The target was a TNase-like domain-containing protein. Its binding site lay mostly on beta strands, with neighboring loops supplying several aromatic side chains.

Target sequence: MYKYKAKAGKIIDGDTIDVVVDVGFKITVSQRIRLAGINTPETFRRKKNSEEYKRGIAAKNYLKKRLAENKNEITLETAKDPDLYGRYLGTIIVKDSNISLNDELLKKGHATVYKK

Starting minibinder, 72 residues: QSAAERQREENKLALAFVLDMLINNNEQTVIVDNGKGVPEAVARSRRDFLAVAQKASPDDRRQFFALYDEVQ

The binder's first helix lay across target Tyr2, Tyr4, Val23, Val29 and Tyr88. Its short strand paired with the backbone of target Lys26, Thr28 and Ser30, and its third helix gathered around target Phe25. Nothing was measured in a laboratory: structures and outcomes alike were computed. Each mutant was built on and compared with the reference, meaning the best design up to that point.

Under Ala14 to Arg, Val18 to Leu and Glu27 to Arg, predicted binding was worse. In the first helix, Ala14 and Val18 had rested on target Val23 and Val29, respectively, while loop residue Glu27 grazed target Gln31. The mutant could not be placed reliably. Larger side chains may have crowded the target valines, but no single edit could be blamed.

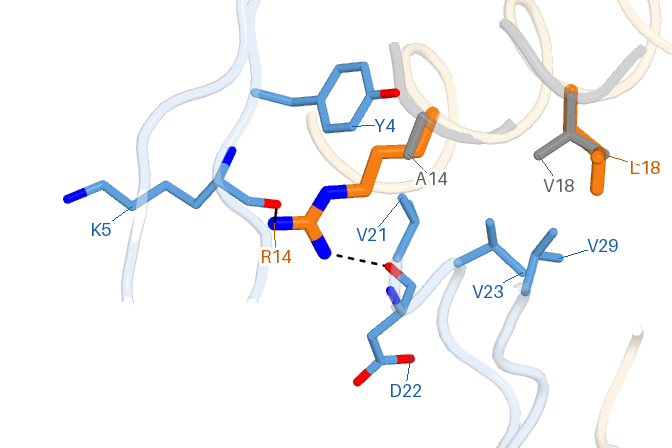
Ala14 to Arg and Val18 to Leu near target Val23 and Val29, with old side chains gray, new ones orange and target residues blue. Each close-up shows one of several predicted models, with close polar atoms joined by dashes; some don't hold up in repeat predictions, and the text doesn't count them.

Gln63 to Ile was unfavorable for predicted binding. Gln63, in the third helix, had leaned against target Phe25. A hydrophobic replacement might seem suited to an aromatic neighbor, but isoleucine branches near the backbone and perhaps lacked glutamine's flexible reach. There was no dependable model of the complex to confirm this.

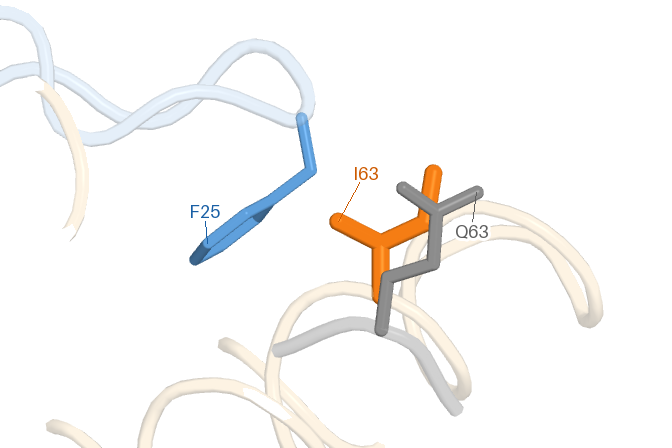
Gln63 to Ile beside target Phe25.

Phe17 to Ala, compared with the reference, produced tighter predicted binding. From the first helix, the phenylalanine had touched target Tyr2, Tyr4, Gln31, Thr78 and Tyr88; alanine kept only Tyr2 and Tyr4. Binder Glu10 gained a salt bridge to target Lys5, and binder Val18 reached target Val21 and Val23, although backbone hydrogen bonds along the binder's strand were lost. Removing the ring plausibly let the helix settle differently. This mutant became the reference.

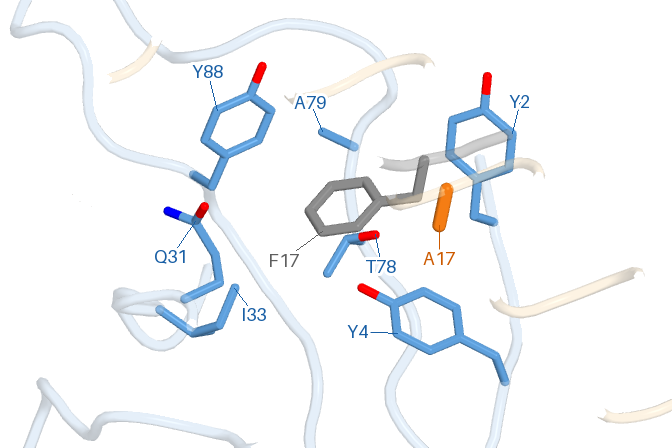
Phe17 to Ala among target Tyr2, Tyr4, Gln31, Thr78 and Tyr88.

For this binder, Asn11 to Asp with Ala53 to Thr greatly hindered predicted binding. Asn11 in the first helix had lain against target Val23, and Ala53 in the second had skimmed target Ile27. No trustworthy pose emerged. Both edits raised polarity beside hydrophobic side chains, a possible cost for either.

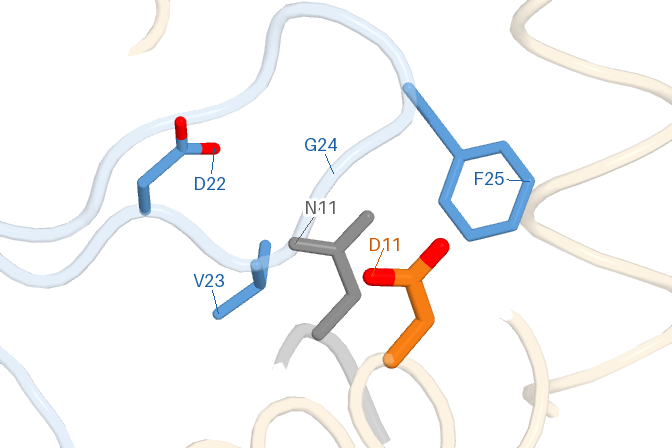
Asn11 to Asp near target Asp22, Val23, Gly24 and Phe25.

The variant with Ala16 to Met, Ala53 to Phe and Gln63 to Leu was predicted to bind far more weakly than the reference. The original residues, one per helix, had met target Tyr2, Ile27 (faintly) and Phe25, respectively. Added bulk may have been hard to accommodate, but the mutant's placement was too uncertain to tell.

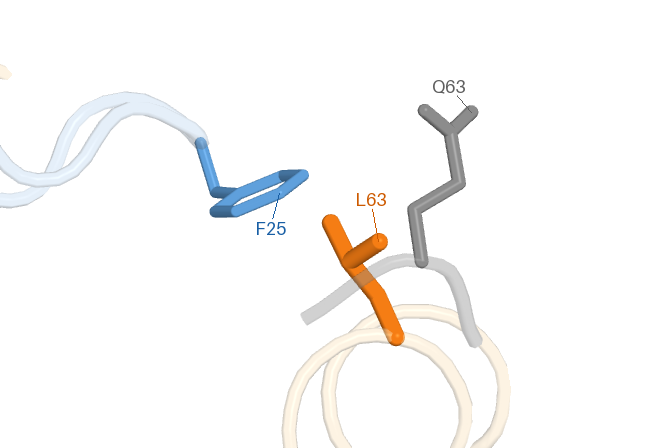
Gln63 to Leu beside target Phe25, with the variant laid onto the earlier pose.

Under Leu13 to Ala and Asn26 to Val, computed binding was far worse. Leu13 in the first helix had only brushed target Lys3 and Tyr4. Asn26, in the following loop, had hydrogen-bonded to the backbone of target Gly86 and rested on target Tyr88. No reliable complex was obtained, and this pair alone could not apportion the loss.

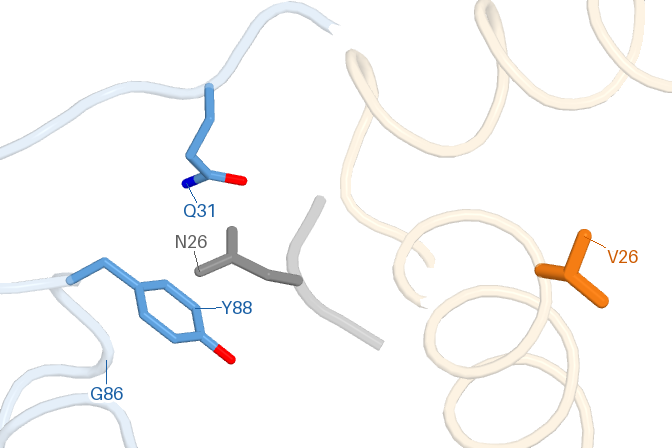
Asn26 to Val near target Gly86 and Tyr88, with the double mutant laid onto the earlier pose.

Asn26 to Val alone was strongly unfavorable for predicted binding. Again the pose was undetermined, so the edit at binder position 13 was not needed for a large loss. Valine's side chain cannot hydrogen-bond, which suggested that this particular reference relied on the link to target Gly86.

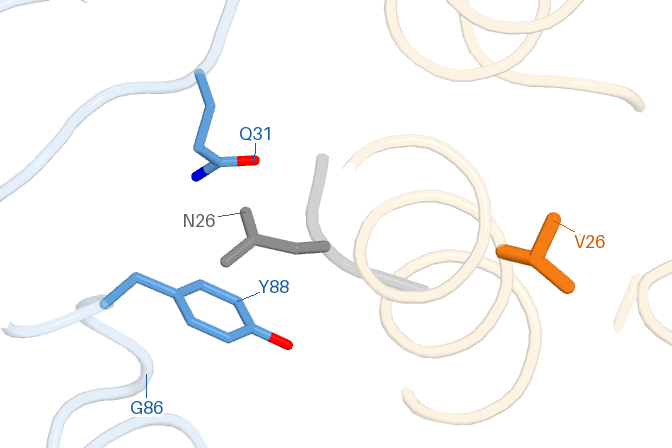
Asn26 to Val near target Gln31, Gly86 and Tyr88, overlaid on the earlier pose.

Asp60 to Tyr produced looser predicted binding than the reference. In the third helix, aspartate had touched target Phe25; tyrosine kept that contact, hydrogen-bonded to the Phe25 backbone and reached target Lys26. However, the binder shifted: its Asn11 moved from target Val23 to Phe25, and its Glu10 lost the salt bridge to target Lys5. The local gain apparently did not repay the disturbance elsewhere.

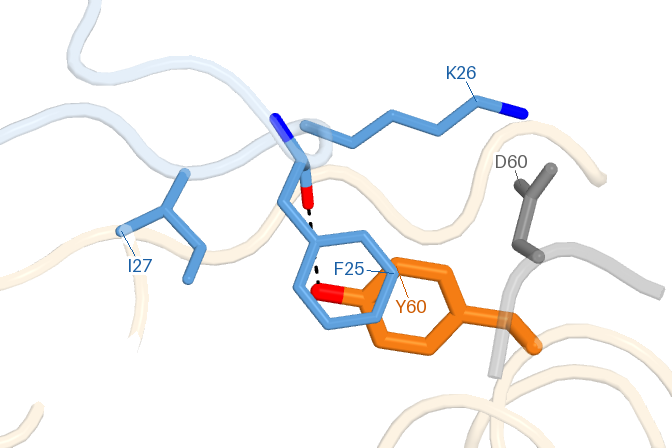
Asp60 to Tyr beside target Phe25, Lys26 and Ile27.

Together, Leu13 to Tyr, Asn26 to Met and Leu67 to Met greatly hindered modelled binding. Leu13 had been marginal, but Asn26 had bonded to target Gly86, and Leu67 in the third helix had helped cover target Phe25. Losing the asparagine was again a plausible cause, though with three edits and no credible pose it remained a guess.

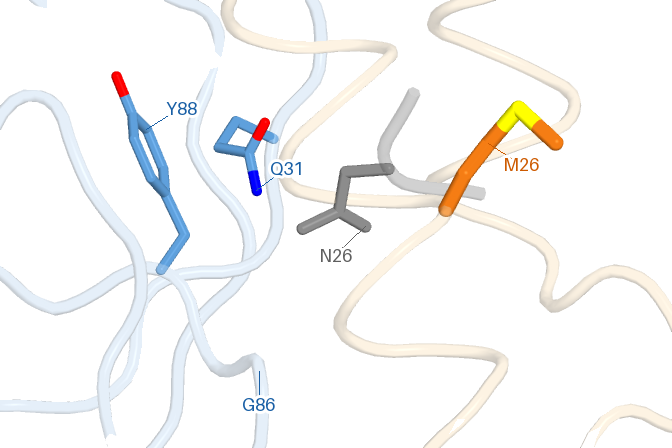
Asn26 to Met near target Gln31, Gly86 and Tyr88.

Set against the reference, the variant with Ala16 to Gly and Asn25 to Gly was predicted to bind more tightly. Binder position 16 gave up its contact with target Tyr2, and loop position 25 had no lasting contact before or after. Binder Ala14 moved from target Val23 to Tyr4, while binder Leu15 took up Val23. Glycine permits unusual backbone angles and may have eased the turn out of the first helix. Both edits were carried forward.

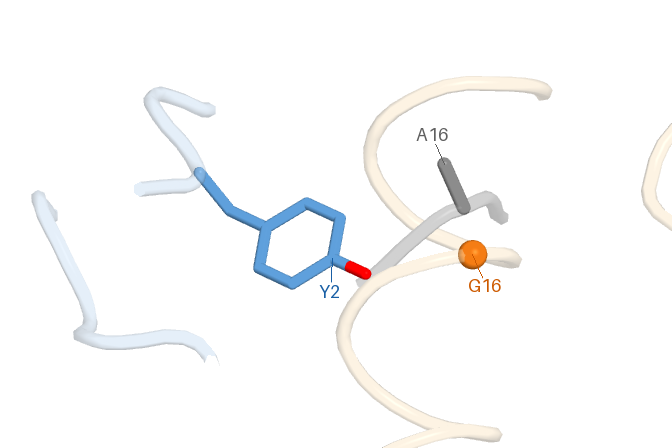
Ala16 to Gly beside target Tyr2.

Under Asn11 to Val and Asn26 to Arg, predicted binding was far worse. Valine still touched target Val23 but no longer Gly24, and arginine found no steady partner where asparagine had met target Tyr88. Binder Val18 and Val32 also lost hydrophobic contacts. The grip seemed to loosen at both ends of the first helix's footprint.

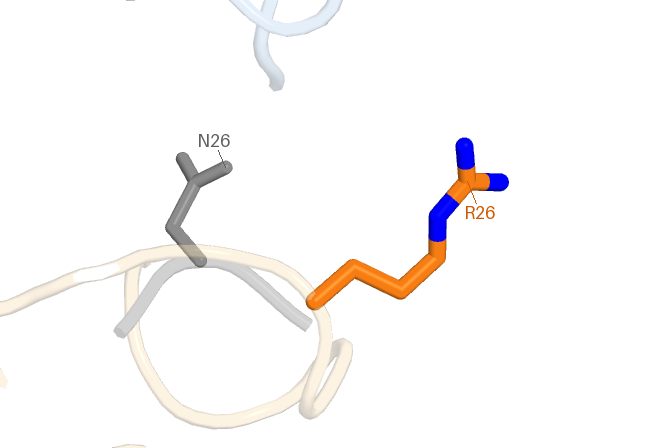
Asn26 to Arg, with the old binder laid onto the new pose.

Gln28 to Lys was strongly unfavorable for computed binding. On the binder's strand, Gln28 had lain against target Val29 and hydrogen-bonded to target Gln31; lysine did neither. Backbone bonds from binder Thr29 and Ile31 to target Ser30 and Thr28, present again in this reference, also disappeared. The neutral amide, able both to donate and to accept hydrogen bonds, probably helped hold the strand in place.

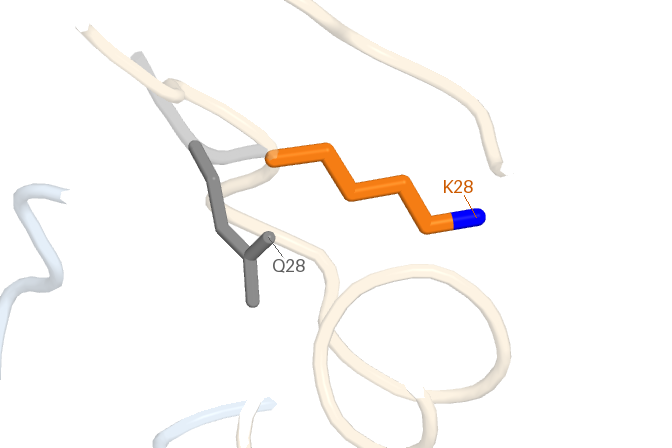
Gln28 to Lys, with the old binder superimposed on the new pose.

Asn26 to Val, now made in the reference carrying Gly16 and Gly25, produced tighter predicted binding. Valine preserved the contact with target Tyr88, while binder Val18 lost target Val21. The same edit had been very costly earlier, but here the asparagine no longer bonded to target Gly86. With no such bond to sacrifice and a flexible glycine next door, a compact hydrophobic group may have suited the tyrosine ring better. The edit was kept.

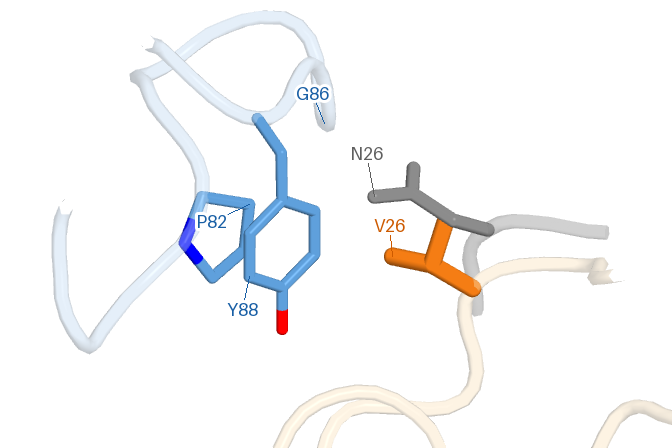
Asn26 to Val among target Pro82, Gly86 and Tyr88.

For this binder, Ala53 to Ile was roughly neutral in predicted binding. The larger side chain reached from the second helix to make fuller contact with target Ile27, but binder Val32 lost its hold on that same residue. One contact seemingly replaced another, and the reference kept alanine.

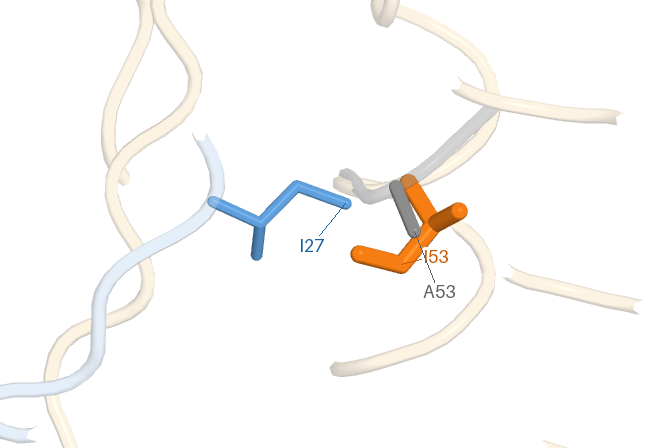
Ala53 to Ile beside target Ile27.

The variant with Asp20 to Glu and Ile31 to Arg was predicted to bind far more weakly than the reference. Asp20 in the first helix had sat against target Tyr2, and Ile31 in the strand had paired with target Thr28 through its backbone. Arginine could make that bond too, but favors strands less than isoleucine does. Without a reliable pose, the cause stayed unresolved.

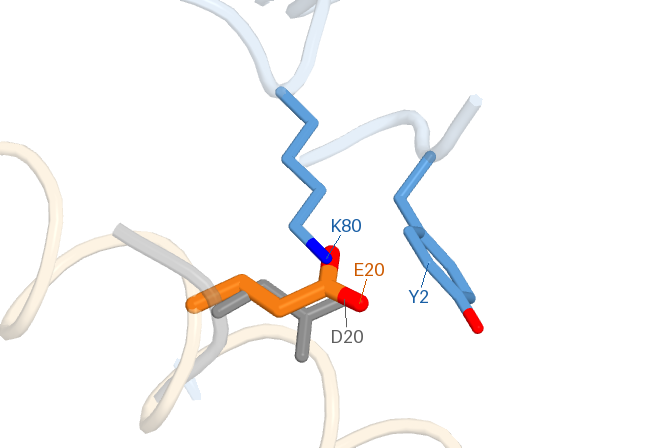
Asp20 to Glu near target Tyr2 and Lys80.

Under Asp20 to Met and Phe49 to Pro, modelled binding was far worse. The aspartate facing target Tyr2 was again replaced, and no convincing complex resulted. Phe49 had only grazed target Ile27 and Val29, but proline lacks a backbone amide hydrogen and could have disrupted the second helix. Either edit might have been responsible.

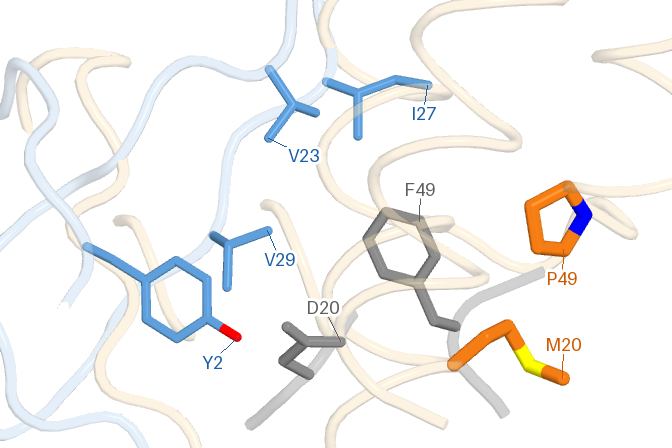
Asp20 to Met and Phe49 to Pro with target Tyr2, Ile27 and Val29, overlaid on the earlier pose.

Gly16 to Ala was about neutral for predicted binding. The restored methyl group on the first helix made only glancing contact with target Tyr2, and the reference was unchanged. This suggested that binder Gly25 had mattered more in the earlier glycine pair, although binder position 26 had changed in the meantime.

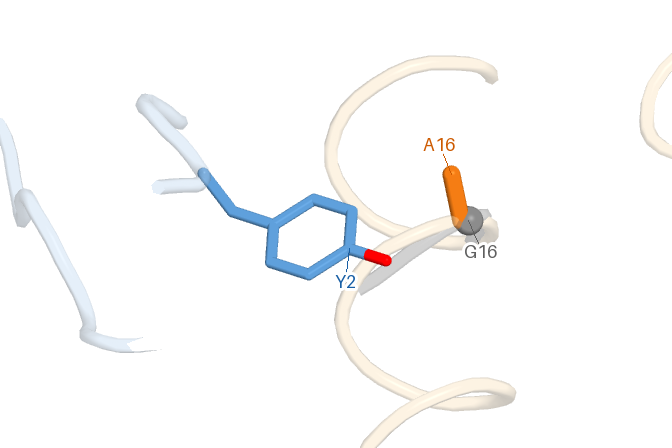
Gly16 to Ala beside target Tyr2.

Ala17 to Trp, compared with the reference, produced far looser predicted binding. Alanine had touched target Tyr2 and Tyr4. Tryptophan reached target Tyr4, Val21, Ile33, Leu76 and Thr78, hydrogen-bonding to the last. Yet binder Glu10, Ala14 and Asp20 lost their packing against target Lys5, Tyr4 and Tyr2, respectively. As with phenylalanine, a large ring here appeared to collect contacts at the expense of the rest of the helix.

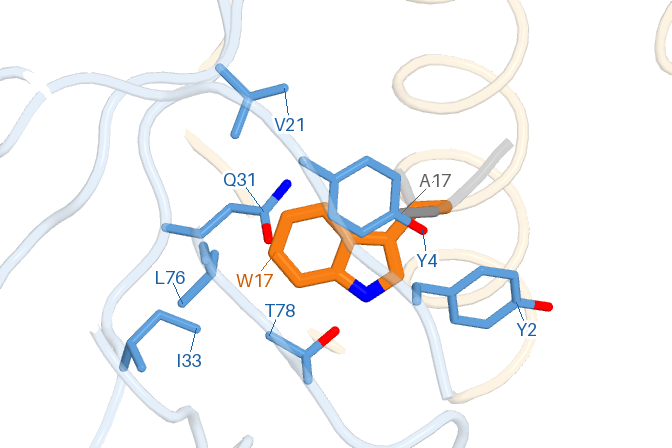
Ala17 to Trp among target Tyr4, Val21, Ile33, Leu76 and Thr78.

For this binder, Gly16 to Ala, Asn24 to Asp and Phe64 to Ile together helped predicted binding. At the end of the first helix, Asn24 had touched target Pro82 and hydrogen-bonded to target Tyr88. Aspartate kept that bond, packed against target Lys80 and Tyr88, and formed a salt bridge with Lys80. In the third helix, Ile64 met target Phe25 and Ile27 as phenylalanine had, while Ala16, neutral on its own, just reached target Tyr2. The new charge pair was the likeliest explanation, but was never tested separately. All three edits were kept.

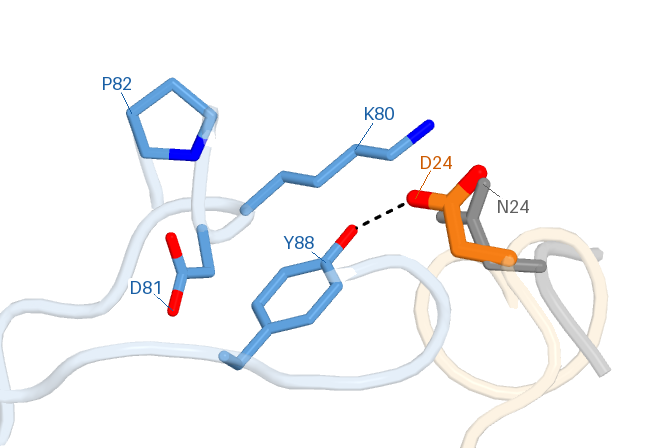
Asn24 to Asp near target Lys80, Pro82 and Tyr88.

This last mutant was the best overall, with far better predicted binding than the start. Its net edits were Phe17 to Ala, Asn24 to Asp, Asn25 to Gly, Asn26 to Val and Phe64 to Ile.

Final sequence: QSAAERQREENKLALAAVLDMLIDGVEQTVIVDNGKGVPEAVARSRRDFLAVAQKASPDDRRQIFALYDEVQ

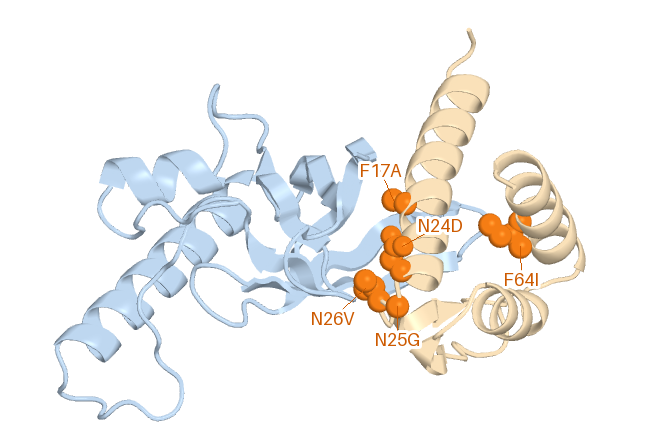
The whole final complex, with the target pale blue, the binder pale orange and side chains that differ from the start as orange spheres.

Overall, the predictions favored a first helix with contacts spread along its length: a small residue at binder position 17 against target Tyr2 and Tyr4, nonpolar side chains at 14, 15, 18 and 21, and acidic ones at 10 and 24 facing target Lys5 and Lys80. In the binder's loop they favored Val26 against target Tyr88, but only in designs that also carried Gly25; before that, asparagine was preferred.

They also favored a binder strand paired with the target's backbone and supported by binder Gln28, and a third helix presenting Asp60, Gln63 and hydrophobic residues at 64 and 67 to target Phe25. They disfavored large rings at binder positions 17 and 60, lysine at 28 and isoleucine at 63. Replacing binder Asn11 or Asp20 also fared badly, though only ever alongside other edits. Extra contacts from one side chain brought no predicted benefit when they displaced contacts elsewhere.